# Editing a nanobody against a tail fiber protein

Target, a tail fiber protein: MSAMSNYLENKFLDHFLGTSSTSAPSAVYIGLHTADPTDAGTGAELSGNGYARQAMAFGAASSGTASNSGAVEFPAASGGNWGTITHIGIYDASSSGNLLFHAALTASKTINDGDIFKVAASGVDITAA

Starting nanobody, numbered sequentially along its chain: QVQLVESGGGLVQPGGSLRLSCAASGSISNIYPMGWYRQAPGEQRESVASMNNRGRIYYADSVKGRFTISRDNAKNTVALQMNSLKPEDTAVYYCHALIVDSKYQRNYWGQGTQVTVSS

A model of the two together, with the target as the first chain:
């Protein structure tokens, strides 16, 4: 189950109720978290040990849902563990930027030094409901 | 196989300009975002500018108004015009492309080109 961040909720409302406009980002990025990033975007995102957000393309939305267009692999963890991943975030920039969506993983995943976190094709479903 | 080749880096004085170019070659399906990242020593690689195949553009706040990205979809090229360069812009600049097909989306990177801004 995905959720919109506070930032995205406000942008969505302002755009479609005519208060202000928002342009589509050139790309979105998946980030990995060891705790719920929450709607405010303050959750524990990974850092170091070779971790970096990955650009991810989504297919066209249908019935309020869009899914990633193919498998995406993160770089292998290096120089240390990443820990236990419990949530993902979708961001509008590769670093800093704004959290747009967040979701818990179906099952947490532990990534030790040398392991690779992989997202299968259609493994991330973003639903606006 | 896909290759990204950058050119245009170098040494320039503060206030100067450089233009980076990047071309993608090989078995290319759909390139979604194409653009530029940079990395200074001891820092994470960060996106500087990108443009997707629908013309949507991103600029990092630190370069807005000084850098201009352009993209030629027919030639699979992207360029970055860098004006009013500052010492803080010193970094290795990497071309990046996310190439998407029905089974995979893969990130490709150039080898990097050094940009040094110093008097």
């Amino acid at each position: 189950m995905s959720a919109m961040s506070n930032y995205l909720e406000n942008k969505f409302l302002d755009h479609f109720l005519g208060t202000s406009s928002t342009s589509a980002p050139s790309a979105v990025y998946i980030g990995l978290h060891t705790a719920d990033p929450t709607d405010a975007g303050t959750g524990a995102e990974l850092s170091g040990n070779g971790y970096a957000r990955q650009a991810m393309a989504f297919g066209a939305a249908s019935s309020g849902t869009a899914s990633n267009s193919g498998a995406v692999e993160f770089p292998a963890a290096s120089g240390g563990n990443w820990g236990t991943i419990t949530h993902i975030g979708i961001y509008d920039a590769s670093s800093s930027g704004n959290l747009l969506f967040h979701a818990a993983l179906t099952a947490s995943k532990t990534i030790n030094d040398g392991d690779i976190f992989k997202v299968a094709a259609s493994g991330v479903d973003i639903t606006a409901a | 196989q896909v290759q990204l080749v950058e050119s245009g880096g170098g040494l320039v004085q503060p206030g100067g300009s450089l233009r980076l170019s990047c071309a993608a070659s090989g078995s290319i399906s759909n390139i979604y975002p194409m653009g530029w990242y940079r990395q200074a020593p001891g820092e994470q690689r960060e996106s500087v500018a990108s443009m997707n195949n629908r013309g949507r553009i991103y600029y990092a706040d630190s370069v807005k108004g000084r850098f201009t990205i352009s993209r030629d979809n027919a030639k699979n090229t992207v360029a970055l015009q860098m004006n009013s360069l500052k010492p803080e812009d010193t970094a290795v600049y990497y071309c990046h492309a996310l190439i998407v097909d029905s089974k995979y989306q893969r990130n490709y990177w150039g080898q990097g080109t050094q940009v040094t801004v110093s008097s």

All structures and binding effects described here come from structure prediction, not laboratory measurement.

## CDR3 and its neighbours

The first design changes the binder's arginine 56 to phenylalanine, lysine 103 to tryptophan and asparagine 107 to valine. It ranks far lower than the parent sequence, at this point the starting nanobody, and has no reliable pose. In the parent, Arg56 of CDR2 rests against target Ala24 and Ser26, while in CDR3, Lys103 pairs backbones with target Ala71 and Asn107 hydrogen-bonds to target Gln54. Valine lacks asparagine's polar amide, one possible cost.

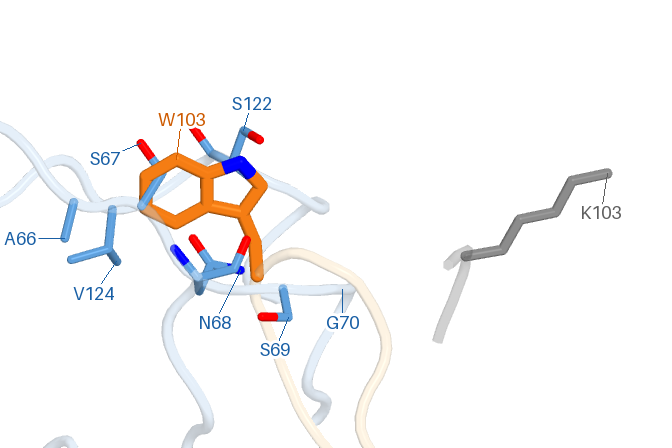
Lysine 103 to tryptophan, overlaid on the parent's pose near target Asn68, Ser69 and Gly70, with the old side chain gray, the new one orange and the target blue. Dashes in these pictures mark polar contacts in a single prediction; only those that persist from model to model count as bonds in the text.

Next, lysine 103 to tryptophan is combined with glutamine 105 to asparagine and asparagine 107 to leucine. The prediction puts this far behind, with no settled placement. The parent's Gln105 lies against target Met56, Ala57, Gly70 and Val72, hydrogen-bonds to the backbone of Ala57 and Gly70, and pairs its own backbone with Ala71. Asparagine, one carbon shorter, may not reach as far, and leucine cannot replace the amide of binder Asn107.

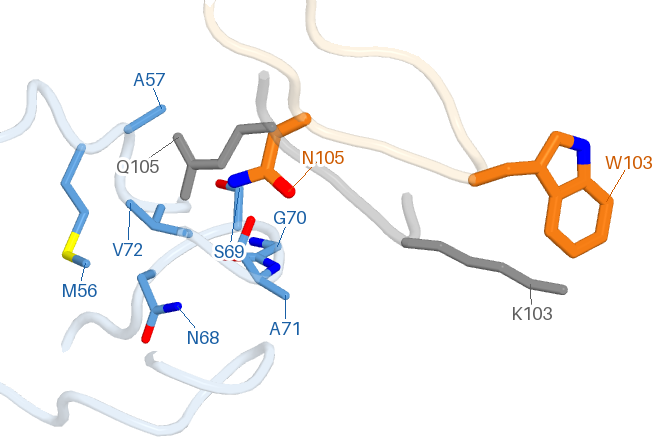
Glutamine 105 to asparagine and lysine 103 to tryptophan, overlaid on the parent's pose near target Met56, Ala57 and Asn68 to Val72.

Methionine 51 to isoleucine, histidine 96 to arginine and aspartate 101 to serine are together predicted to be severely damaging. The original residues only graze target Ser26, Ala55 and Ser69, respectively, so their contacts do not explain why the model can no longer dock the binder confidently.

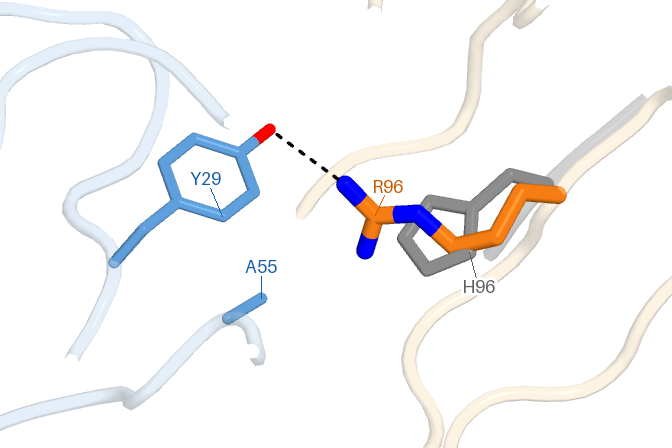
Histidine 96 to arginine, with target Tyr29 and Ala55.

A design with methionine 51 to leucine, tyrosine 58 to serine and lysine 103 to methionine ranks much lower, its pose uncertain. Serine removes the CDR2 ring that leans on target Ala93. Binder Lys103 bonds through its backbone, which methionine could also do, and Met51 has little contact to lose, so the cause remains open.

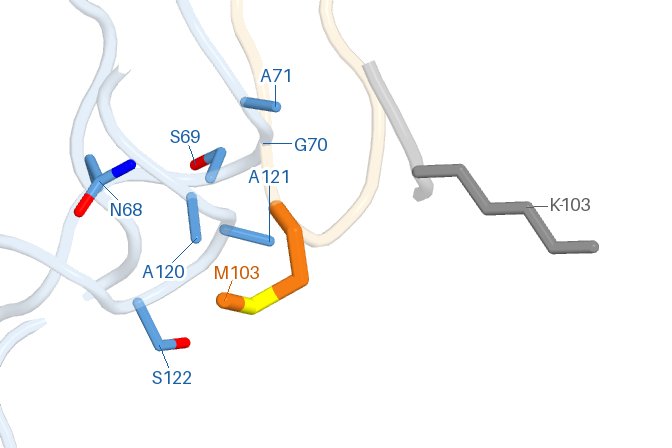
Lysine 103 to methionine, overlaid on the parent's pose near target Asn68 to Ala71 and Ala121.

## Around the binder's Leu98

With asparagine 52 to leucine, arginine 56 to valine and leucine 98 to tryptophan, the design comes out far behind and cannot be placed reliably. In the parent, Asn52 of CDR2 hydrogen-bonds to the backbone of target Ser26, which a leucine side chain cannot do. Leu98 of CDR3 sits against target Ala55, Met56 and Ala57, where tryptophan may be too bulky.

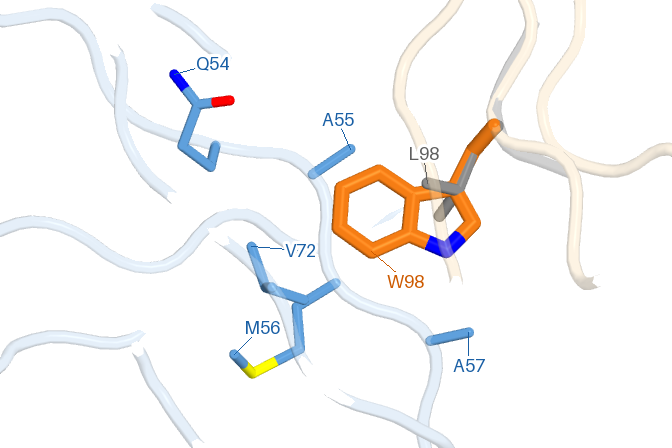
Leucine 98 to tryptophan, overlaid on the parent's pose beside target Gln54 to Ala57 and Val72.

Tyrosine 32 to histidine, arginine 56 to tyrosine and leucine 98 to tyrosine give a far lower rank and no trustworthy pose. The CDR1 ring that packs against target Ala57 shrinks, while rigid rings replace the flexible arginine beside target Ser26 and the leucine beside target Met56. Poor shape matching is plausible, but no edit is isolated.

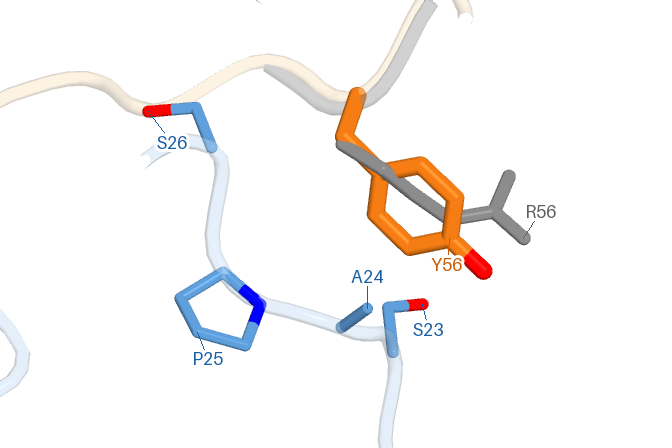
Arginine 56 to tyrosine, overlaid on the parent's pose beside target Ser23 to Ser26.

The next edits are asparagine 52 to aspartate, leucine 98 to threonine and tyrosine 104 to phenylalanine. The predicted damage is large, and the binding geometry is unresolved. Aspartate loses the amide donor available to target Ser26, threonine offers less nonpolar surface to target Ala55 through Ala57, and phenylalanine keeps the ring that meets target Ala71. With smaller and larger replacements both appearing in lower-ranked designs, leucine may be about the size that position 98 needs.

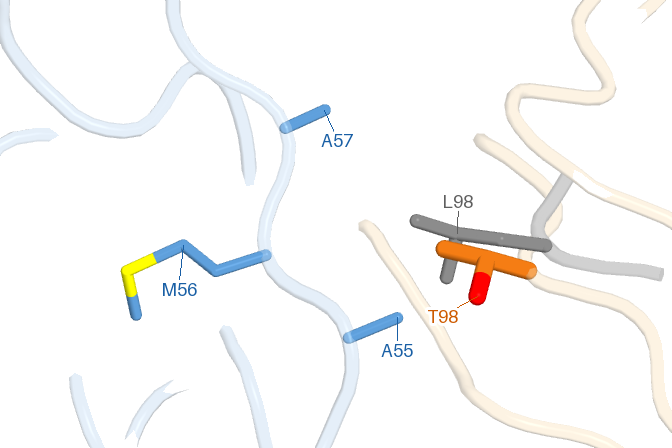
Leucine 98 to threonine, with target Ala55, Met56 and Ala57.

## CDR1 and CDR2 at the target's Ser26 loop

Proline 33 to valine, serine 50 to isoleucine and tyrosine 58 to aspartate come out far ahead in the prediction, and this design becomes the parent sequence. Val33 in CDR1 packs against target Ala27, as proline did. Ile50 in CDR2 trades a hydrogen bond with target Ser26 for packing against it. Asp58 gives up the tyrosine's contact with target Ala93 and hydrogen-bonds to both the backbone and side chain of Ser26.

A carboxylate suits a serine's backbone NH and hydroxyl, which may explain part of the gain, though the edits are not separated. Elsewhere, binder Gln44 and Arg45 reach target Ser95, and binder Arg56 bonds to the backbone of target Ala24.

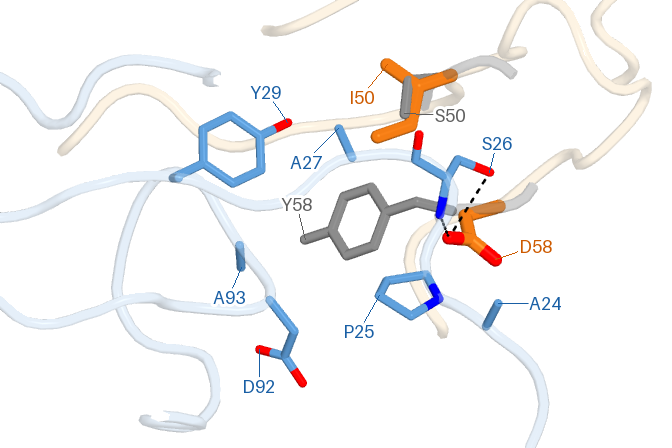
Tyrosine 58 to aspartate and serine 50 to isoleucine, with target Ala24 to Ala27, Tyr29 and Ala93.

Changing valine 33 to glycine, aspartate 58 to glycine and asparagine 107 to serine lowers the rank. Gly33 loses the packing on target Ala27, Gly58 holds target Ser26 only by a backbone hydrogen bond, and Ser107 drops the bond that asparagine makes to the backbone of target Ala55. Binder contacts with target Ser95 and Leu98's contact with target Met56 also go. New contacts, from binder Ile50 to target Ser26 and binder Val100 to target Ala57, apparently do not compensate.

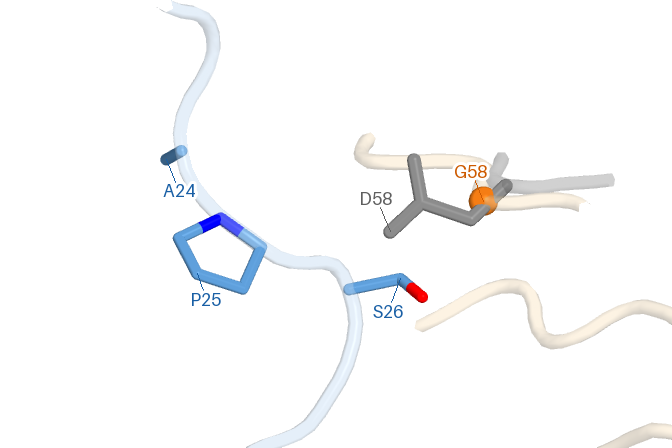
Aspartate 58 to glycine, with target Ala24, Pro25 and Ser26.

Asparagine 30 to serine, valine 33 to threonine and aspartate 58 to tyrosine leave the design far behind, without a dependable pose. Binder Asn30 has no lasting contact to lose. Threonine puts a hydroxyl where valine meets the methyl of target Ala27, and tyrosine removes the carboxylate at target Ser26; either could contribute.

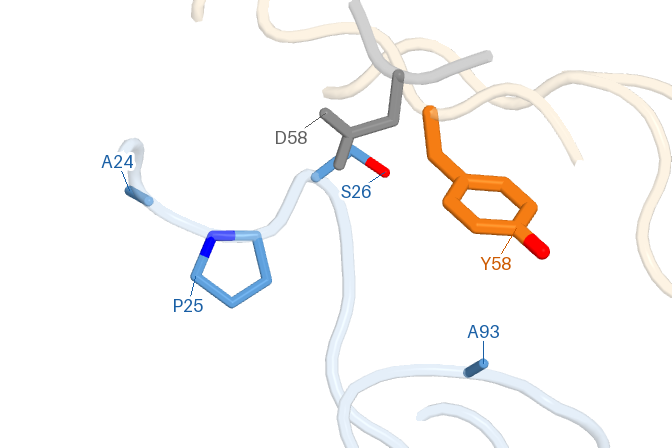
Aspartate 58 to tyrosine, with target Ala24 to Ser26 and Ala93.

Tyrosine 32 to asparagine, asparagine 53 to aspartate and arginine 56 to leucine are predicted to be advantageous, and are carried into the new parent sequence. Asn32 only brushes target Ala57, where tyrosine packed, and position 53 has no stable contact before or after. Leu56 keeps the packing on target Ser26 but loses arginine's contacts with Ser23 and Ala24. Binder Tyr37 also stops packing on target Tyr29 and Ser94, and binder Gln44 on target Ser95. These losses do not account for the improvement.

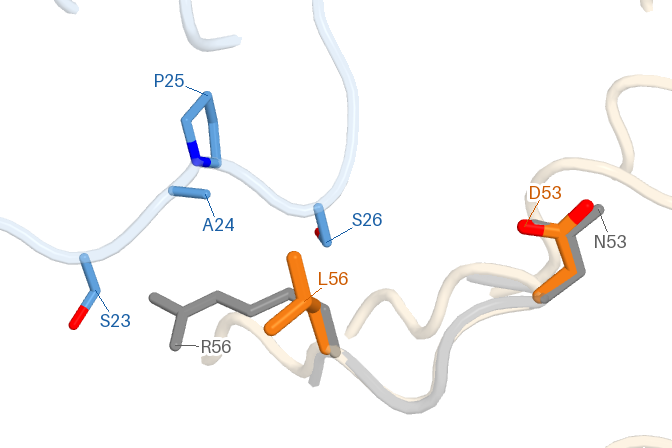
Arginine 56 to leucine and asparagine 53 to aspartate, with target Ser23 to Ser26.

## Around the binder's Gln105

The design carrying leucine 56 to phenylalanine, serine 102 to leucine and glutamine 105 to arginine ranks far lower, and no clear pose emerges. A ring replaces the leucine on target Ser26, and a larger side chain replaces a serine that skims target Ser69. Arginine is longer than glutamine and charged, so it may fit poorly between target Ala57 and Gly70.

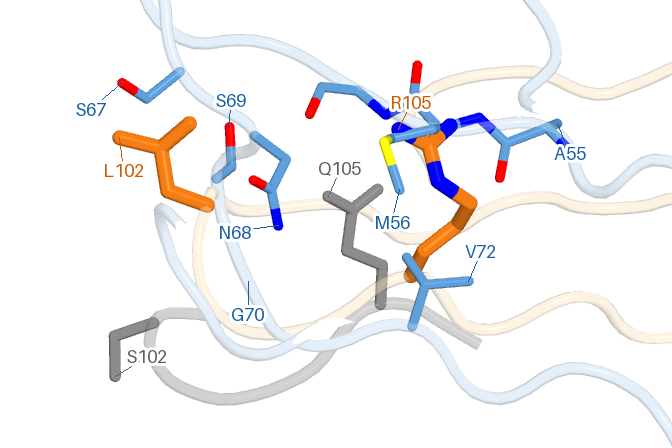
Glutamine 105 to arginine and serine 102 to leucine, overlaid on the parent's pose near target Ala55 to Ala57 and Ser67 to Gly70.

Aspartate 58 to serine, valine 100 to tryptophan and glutamine 105 to methionine are predicted to be strongly damaging. Ser58 still hydrogen-bonds to target Ser26 but no longer packs against it. Trp100 gains packing on target Ser69 and Gly70, where valine had only glancing contact, and binder Arg106 forms a salt bridge with target Glu73. Met105 preserves glutamine's packing and backbone pairing, but loses the hydrogen bonds to target Ala57 and Gly70. This suggests that filling the space is not enough without the amide, although the other edits may share the cost.

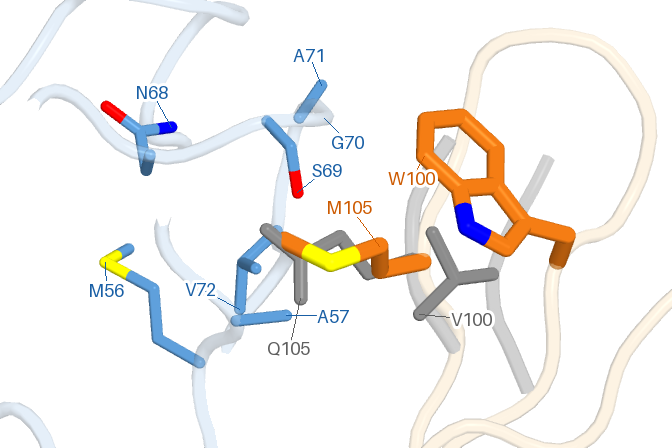
Glutamine 105 to methionine and valine 100 to tryptophan, with target Met56, Ala57 and Asn68 to Val72.

## Around position 56 of CDR2

Leucine 56 to isoleucine, isoleucine 57 to tryptophan and asparagine 107 to glutamine come out far behind. Ile56 adds target Ala24 to its packing on Ser26, while Trp57, like isoleucine, hardly meets Ser26. The longer Gln107 keeps the bond to the backbone of target Ala55 but loses the one to Gln54, and binder Arg45 loses its bond to target Ser95. These losses may matter, but seem modest for so large a drop.

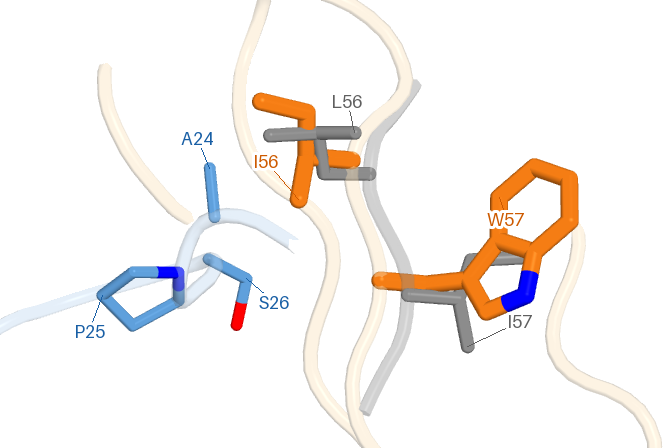
Leucine 56 to isoleucine and isoleucine 57 to tryptophan, with target Ala24, Pro25 and Ser26.

With isoleucine 28 to threonine, leucine 56 to arginine and aspartate 58 to tyrosine, the design ranks lower. Position 28 makes no persistent contact either way. Arg56 regains packing on target Ala24 and adds a backbone hydrogen bond to Ser26, but Tyr58 has only a backbone bond to Ser26 in place of aspartate's fuller hold. That again hints at a preference for aspartate.

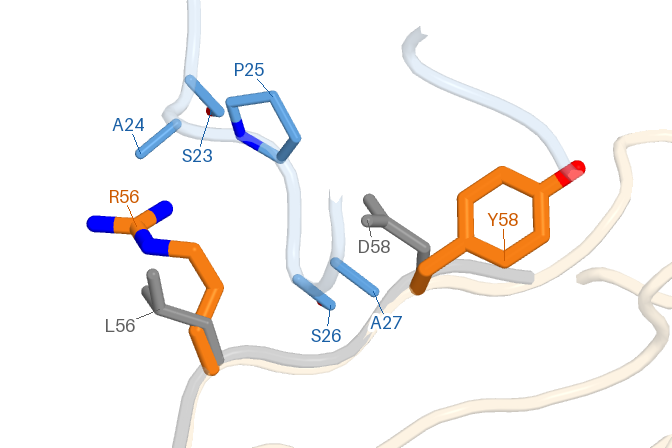
Leucine 56 to arginine and aspartate 58 to tyrosine, with target Ser23 to Ala27.

## What the target wants

The best design overall carries Asn32, Val33, Ile50, Asp53, Leu56 and Asp58. It ranks far higher than the starting nanobody, and its predicted interface is moderately confident.

Final nanobody: QVQLVESGGGLVQPGGSLRLSCAASGSISNINVMGWYRQAPGEQRESVAIMNDRGLIDYADSVKGRFTISRDNAKNTVALQMNSLKPEDTAVYYCHALIVDSKYQRNYWGQGTQVTVSS

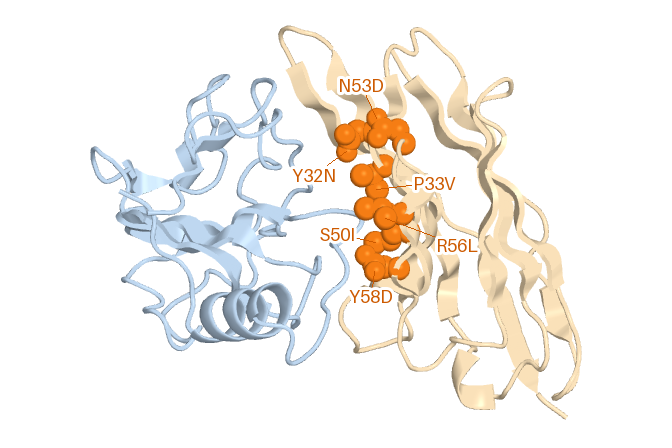
The final complex, with the target pale blue, the binder pale orange and side chains that differ from the start as orange spheres.

Every design changes several residues at once, so preferences at single positions are inferences. At target Ser26, the predictions favor short hydrogen-bonding side chains, binder Asn52 and Asp58, with Leu56 packing alongside and a small nonpolar Val33 against target Ala27. In the framework, binder Tyr37 bonds to target Tyr29 and binder Arg45 to target Ser95.

In CDR3 they favor the starting residues. Leu98 supplies a medium-sized nonpolar surface for target Ala55 to Ala57, and Lys103 and Tyr104 meet target Ala71. Gln105 offers an amide long enough to link the target backbone at Ala57 and Gly70, and Asn107 a shorter one for target Gln54 and Ala55.

The predictions argue against aromatic rings at binder positions 56 and 98, giving up Asp58, and removing or resizing the amides at 52, 105 and 107. On this target, well-placed hydrogen bonds appear to count for more than added bulk.